Mutating a minibinder against a bacterial DUF3788 protein

The target is a bacterial DUF3788 domain-containing protein: MNGGVMAVGVFTENEHEPTADEISTALGPAKPLWDELVQFIEENYQIAGEFLFYGKKYGWTRRYRKSGKALTSLFPAKGCFIAQVVLNPPQTEKALGANLSKSTLQMIKEAKAYHDGRWLFIKVASKQTLKDVKQLLLIKRKPVKK

The starting minibinder is: EPGFTMNDLLDVIEELAERKGLSPEERDRIIDRAFDLYFEEGLSPYAIARLNPDLYQVYLEVMNQ

Structure prediction before any mutation:
Amino acid sequence: MNGGVMAVGVFTENEHEPTADEISTALGPAKPLWDELVQFIEENYQIAGEFLFYGKKYGWTRRYRKSGKALTSLFPAKGCFIAQVVLNPPQTEKALGANLSKSTLQMIKEAKAYHDGRWLFIKVASKQTLKDVKQLLLIKRKPVKK
Amino acid sequence: EPGFTMNDLLDVIEELAERKGLSPEERDRIIDRAFDLYFEEGLSPYAIARLNPDLYQVYLEVMNQ
Repeated sequence: MNGGVMAVGVFTENEHEPTADEISTALGPAKPLWDELVQFIEENYQIAGEFLFYGKKYGWTRRYRKSGKALTSLFPAKGCFIAQVVLNPPQTEKALGANLSKSTLQMIKEAKAYHDGRWLFIKVASKQTLKDVKQLLLIKRKPVKK
Repeated sequence: EPGFTMNDLLDVIEELAERKGLSPEERDRIIDRAFDLYFEEGLSPYAIARLNPDLYQVYLEVMNQ
């Protein structure tokens, strides 16, 4: 999947940063899942996202970083969004042992290891996949203790 | 944590674009090329930075801070 990647997100023009309404319209039924993940990230890590344009192949993304290190990038798409997560080898090992759905486990097993890790582009259109993404984020970076 | 990552390279590309006043189109071409080199050719983010002299100069400045 990594080779020959087509556009990941739906907003592929640098000159037009999407508005909140445009994002909501694109997400459609996935909007509640997007909102839930944004809230999960911001509450558990005490961070804000930033919108960035990742070139025409990927599009506009809401990027999250904790202490300058990548956590996830969320790409609005049609009827879904793509949660991008990079796992290094120890994180990959932990993820493969976690209680994730079969499809997410298969994606991790099939992902090619690049220099900074395995790049997962997870299509989120269901509660189960959203749960998987939350678990992957917790594996990648420890949340802020309350 | 790994050293210089693609996320770090993207930040360096943003800095280059600001310093040189690159058009959105020029910036986007550099980003698209960087992802192609990373995913299609398997280059490290460091190797990608080294291929563009202007980008490599910004990389060096970032590493010295």

All structures and binding effects here are computed predictions, and none has been measured.

The first variant, Phe39Leu on the binder, sends predicted binding far below that of the parent, the best design so far. Phe39, in the binder's second helix, packs against the target's Tyr58, Tyr114 and Trp119. With leucine, no reliable complex emerges, suggesting that this aromatic cluster needs a broad, flat partner.

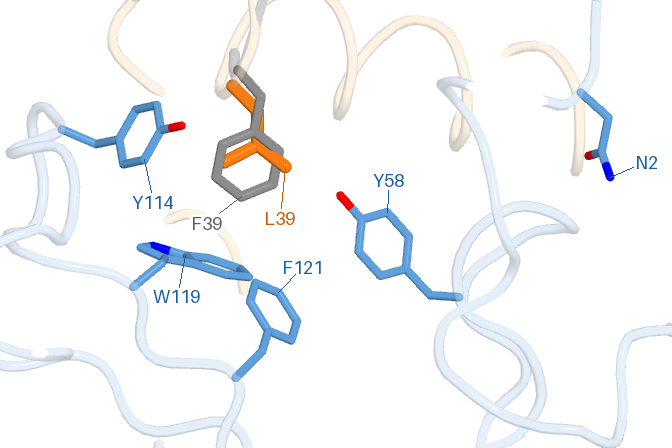
Phe39Leu, with the old side chain in gray, the new in orange, and target residues including Tyr58, Tyr114 and Trp119 in blue. These views use one predicted model apiece and draw its polar contacts as dashes; the discussion ignores those that don't recur across predictions.

Relative to the parent, Met6Pro/Pro24Ser/Asp36Asn sharply lowers predicted affinity, leaving the binder's placement uncertain. In the parent, Met6 in the first helix packs on the target's Trp119 and makes a backbone hydrogen bond to Asp116. Pro24 grazes the target's Asn14, and Asp36 forms a salt bridge with its Lys57. Proline lacks a backbone NH, making Met6Pro a plausible but unproven culprit.

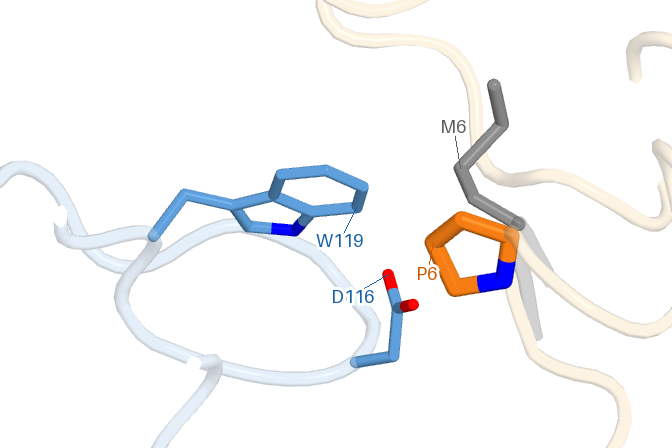
Met6Pro, overlaid on the parent's pose, beside target Asp116 and Trp119.

The Phe39Ile mutant should bind much less avidly than the parent. Like leucine, isoleucine yields no dependable pose against the target's aromatic cluster. Both are hydrophobic, so the ring's size and shape probably matter too.

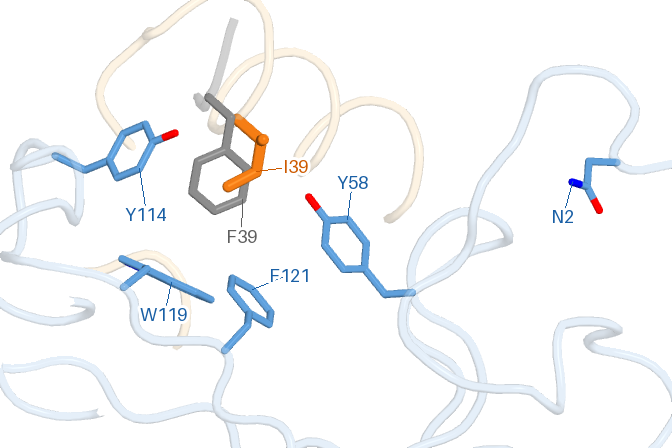
Phe39Ile near target Tyr58, Tyr114 and Trp119.

The Glu1Lys/Met6Leu/Asp28Gly variant looks like a worse binder than the parent in the predictions. Leu6 preserves methionine's contacts, and Lys1 gives up only a glancing touch on the target's Lys69. Gly28, however, loses aspartate's hydrogen bond to the target's Asn14 and merely brushes Phe53. The binder's Phe35 also shifts from target Trp119 toward Tyr54. Either loss could contribute.

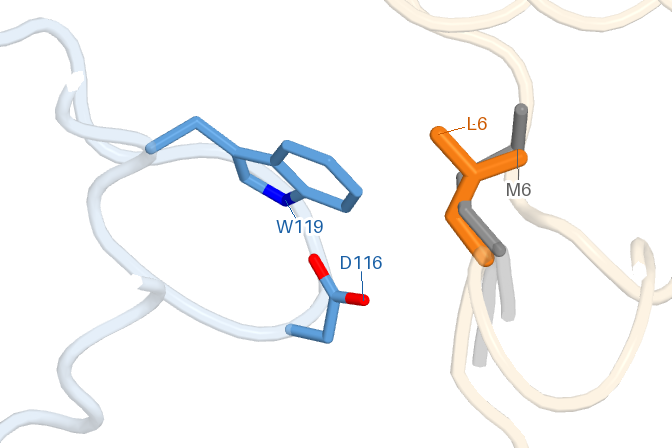
Met6Leu beside target Asp116 and Trp119.

For Ile31Trp/Tyr38Ala/Pro45Tyr, the forecast is a steep decline from the parent, with no trustworthy pose. The parent's Ile31 rests on the target's Tyr54, and Pro45 skims His115 and Asp116. Tyr38 packs against target Tyr114, Asp116 and Trp119 and hydrogen bonds to that tryptophan. Alanine cannot fill this space, though the bulk added at the other positions could also be responsible.

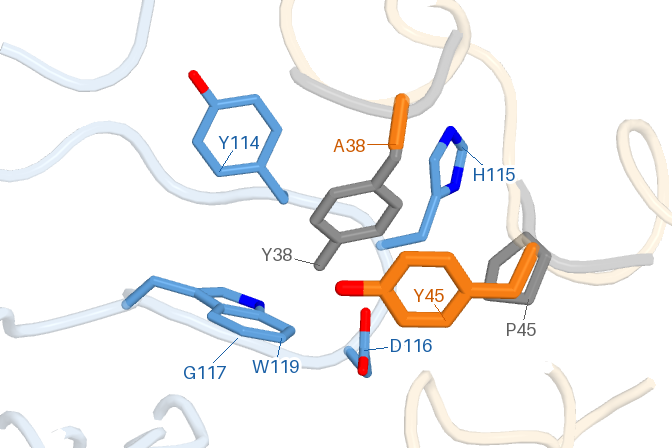
Tyr38Ala and Pro45Tyr, overlaid on the parent's pose, near target Tyr114, His115, Asp116 and Trp119.

Leu10Ala/Asp32Tyr/Ser44Leu takes predicted binding well below the parent's and leaves the docking unresolved. Originally, Leu10 packs on the target's Tyr54, Asp32 hydrogen bonds to the backbone of Lys56, and Ser44, in a binder loop, touches His115. Shrinking a hydrophobic contact and enlarging small polar side chains could each spoil the fit.

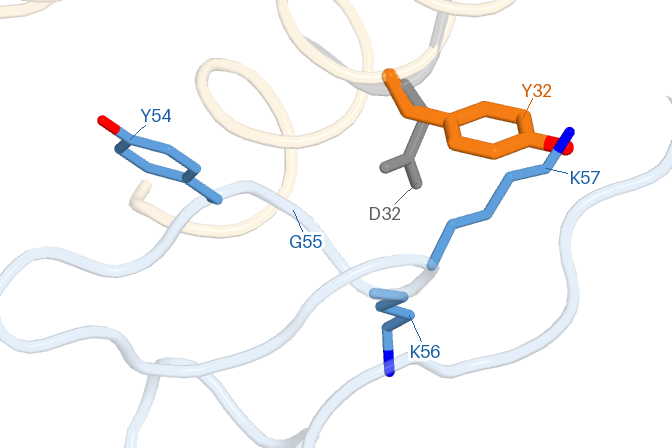
Asp32Tyr, overlaid on the parent's pose, beside target residues Tyr54 through Lys57.

Against the parent, Asn7Tyr/Leu10Arg/Glu14Thr greatly reduces computed affinity, and no convincing complex forms. The parent's Asn7 hydrogen bonds to the target's Tyr54 and packs on Ala70, while Glu14 has no lasting contact. Tyrosine may crowd this site, and Arg10 puts a charge where leucine covered Tyr54, but their effects cannot be separated.

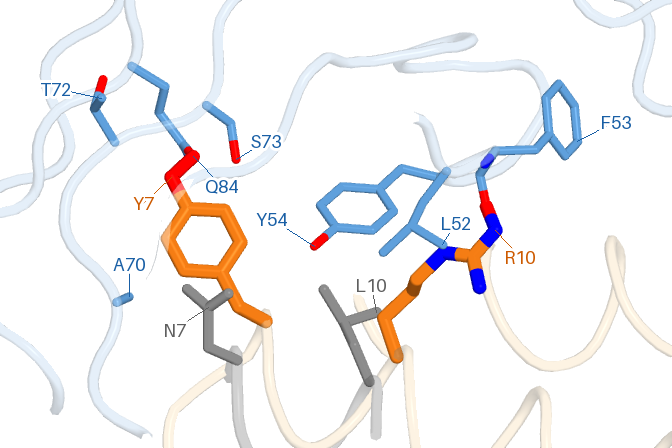
Asn7Tyr and Leu10Arg near target Leu52, Tyr54, Ala70 and Gln84.

The Arg33Glu mutant should bind about as well as the parent. Neither side chain makes steady contact with the target from this spot on the second helix, which probably explains why reversing the charge matters so little. The parent is retained.

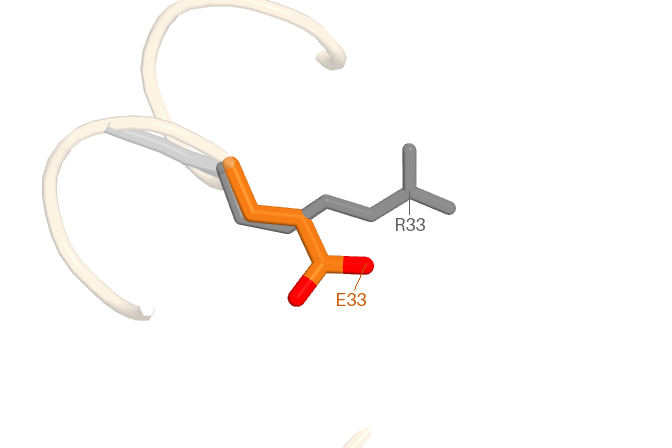
Arg33Glu, with no target residue close enough to draw.

Phe35Tyr is predicted to make a poorer binder than the parent. Phe35, in the second helix, packs on the target's Tyr58 and Trp119, whereas tyrosine keeps only Tyr58. The added hydroxyl may change how the ring sits among its aromatic neighbors.

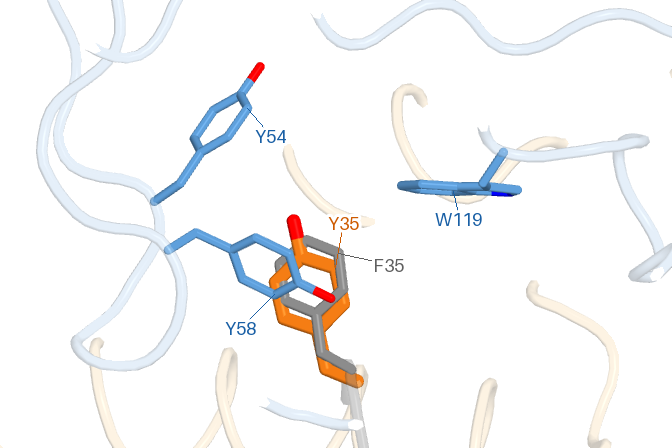
Phe35Tyr beside target Tyr54, Tyr58 and Trp119.

The outlook for Tyr38Asn is a large drop in affinity from the parent, with no credible pose. Asparagine can form hydrogen bonds but is much shorter than tyrosine. This single mutation suggests that the site by the target's Tyr114, Asp116 and Trp119 needs the ring's reach and surface.

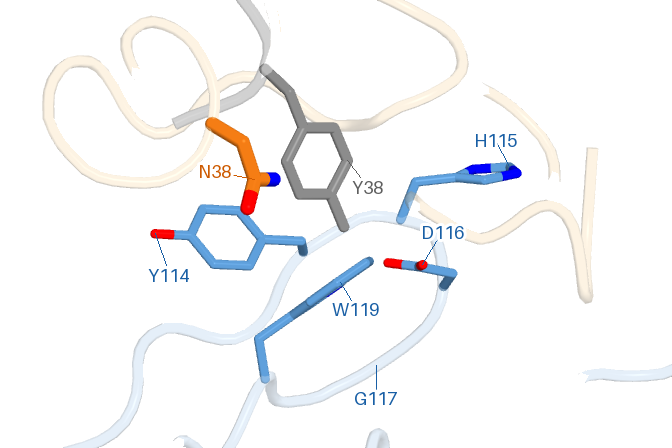
Tyr38Asn beside target Tyr114, Asp116 and Trp119.

With Glu1Trp/Asn7Ile/Phe35Tyr, modelled binding is down from the parent. Trp1 finds no stable contact, and Ile7 packs on the target's Tyr54 and Ala70 without asparagine's hydrogen bond. Tyr35 gains a hydrogen bond to the Tyr54 backbone but again leaves Trp119, while the binder's Asp32 loses its bond to target Lys56. Phe35Tyr is unfavorable alone, so it may explain much of this decline.

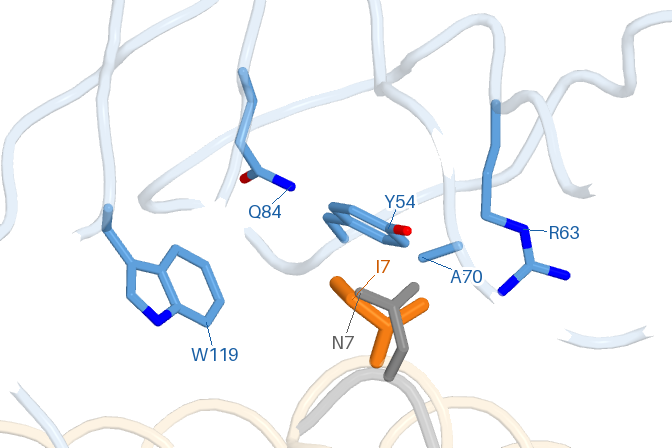
Asn7Ile near target Tyr54, Arg63, Ala70 and Gln84.

Asp36Ser keeps predicted affinity near the parent's level and is not carried forward. The salt bridge to the target's Lys57 disappears, as does the hydrogen bond from binder Asp32 to target Lys56. These contacts seem dispensable here, perhaps because water competes for them.

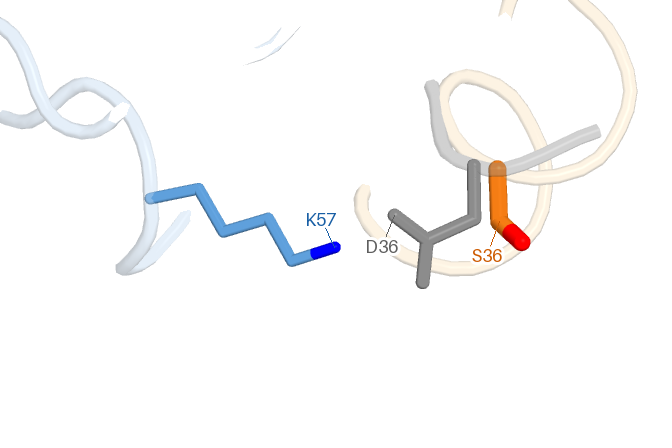
Asp36Ser beside target Lys57.

The Pro24Lys mutant should bind more avidly than the parent. Near the start of the second helix, proline only grazes the target's Asn14, while the longer lysine packs against it. The positive charge may also suit the target's nearby Glu15. This variant becomes the parent.

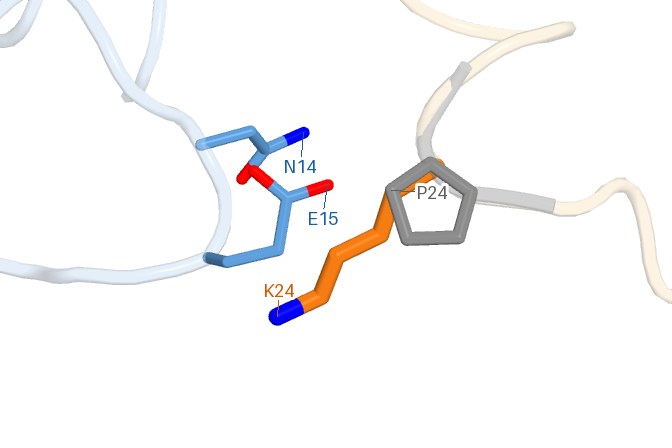
Pro24Lys beside target Asn14 and Glu15.

Asn7Glu looks like a better binder than this new parent in the predictions. Asn7, in the updated parent, hydrogen bonds to the target's Arg63 and packs on Ala70. Glutamate keeps the packing, forms a salt bridge with Arg63, and hydrogen bonds to target Tyr54 and Gln84. Its reach and negative charge appear to suit this basic, polar patch, and it is carried forward.

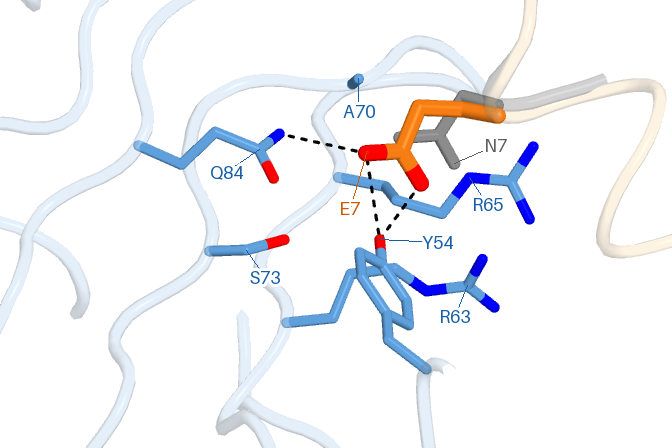
Asn7Glu among target Tyr54, Arg63, Ala70 and Gln84.

For Ile31Val/Asp32Glu/Gly42Asp, the prediction is an improvement over the parent. Val31 still packs on the target's Tyr54, while Glu32 keeps the hydrogen bond to the Lys56 backbone and adds packing on Gly55. Asp42 makes a backbone hydrogen bond to target His115, which Gly42 has in the starting design but lacks in the parent. Elsewhere, binder Asp8 pairs with target Lys69, and binder Glu14 meets target Leu52. No single mutation can be credited, and all three join the parent.

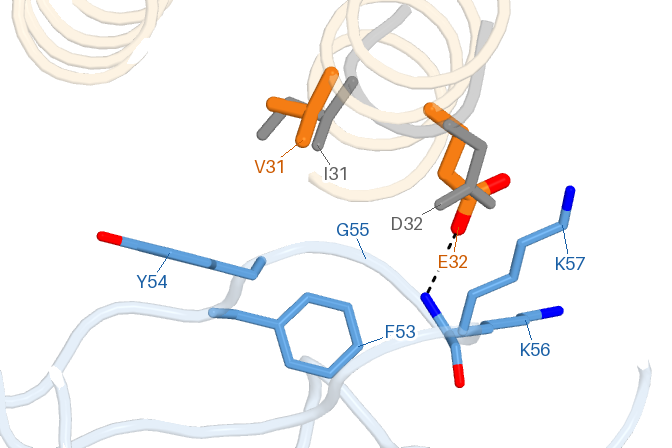
Asp32Glu and Ile31Val beside target Tyr54, Gly55 and Lys56.

Leu10Phe/Phe35Tyr/Tyr38Met pulls predicted binding far below the parent's. Phe10 extends leucine's packing on the target's Tyr54 to Leu52 and Phe53. But Tyr35 loses Tyr54, although it keeps Trp119 this time, and Met38 gives up tyrosine's hydrogen bond to Trp119 and its packing on Asp116. The binder's Glu7 and Asp8 also lose target Gln84 and Lys69, respectively. The single mutations at 35 and 38 make those positions the likelier causes.

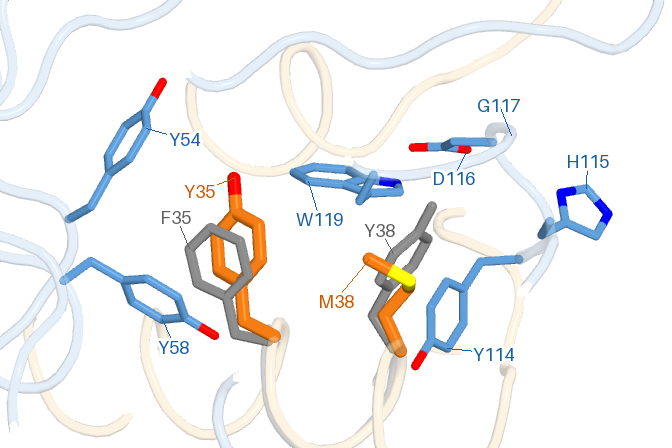
Tyr38Met and Phe35Tyr near target Tyr54, Tyr58, Tyr114, Asp116 and Trp119.

Compared with the parent, Glu7Arg greatly lowers expected affinity. Arginine packs on the target's Ala70, Val86 and Trp119, but it forfeits glutamate's hydrogen bonds to Tyr54 and Gln84 and brings a positive charge close to Lys140. Binder Asp8 and Glu40 also lose their salt bridges to target Lys69 and Lys57. Repulsion and lost polar contacts probably outweigh the added packing.

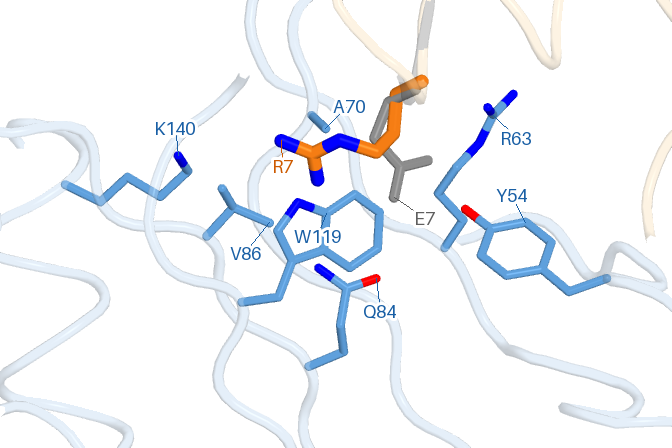
Glu7Arg among target Tyr54, Ala70, Gln84, Val86, Trp119 and Lys140.

The best design overall carries Asn7Glu/Pro24Lys/Ile31Val/Asp32Glu/Gly42Asp and is predicted to bind far better than the starting design, with a confidently modelled interface: EPGFTMEDLLDVIEELAERKGLSKEERDRIVERAFDLYFEEDLSPYAIARLNPDLYQVYLEVMNQ

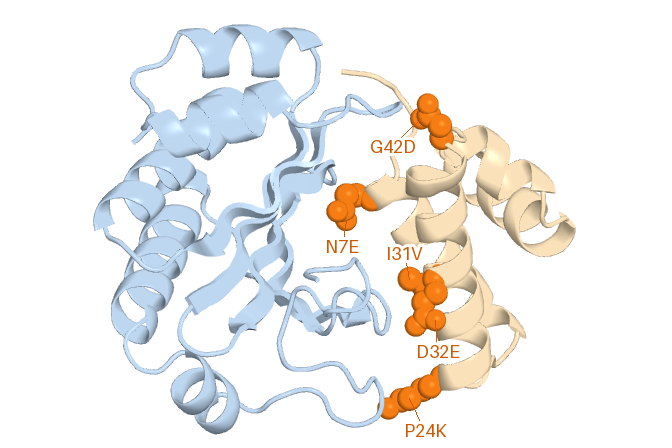
The final complex, with the target in pale blue, the binder in pale orange, and side chains that differ from the start as orange spheres.

For this target, the predictions favor an aromatic core of binder Phe35, Tyr38 and Phe39 against the target's Tyr58, Tyr114 and Trp119. Around it, the best design keeps hydrophobic side chains at 6, on target Trp119, and at 10 and 31, on target Tyr54, although these positions are varied only in combination.

The predictions also favor acidic residues facing the target's basic patch of Arg63, Arg65 and Lys69. Glutamate at binder position 7 has the clearest support, with Asp8 and Asp11 supplying salt bridges alongside it. Lysine at 24 suits the target's Asn14 and Glu15 loop, and Glu32 and Asp42 are favored as a group with Val31. Positions 33 and 36 tolerate glutamate and serine, respectively. The changes to avoid are losing the ring at 38 or 39, adding a hydroxyl at 35, and placing a positive charge at 7.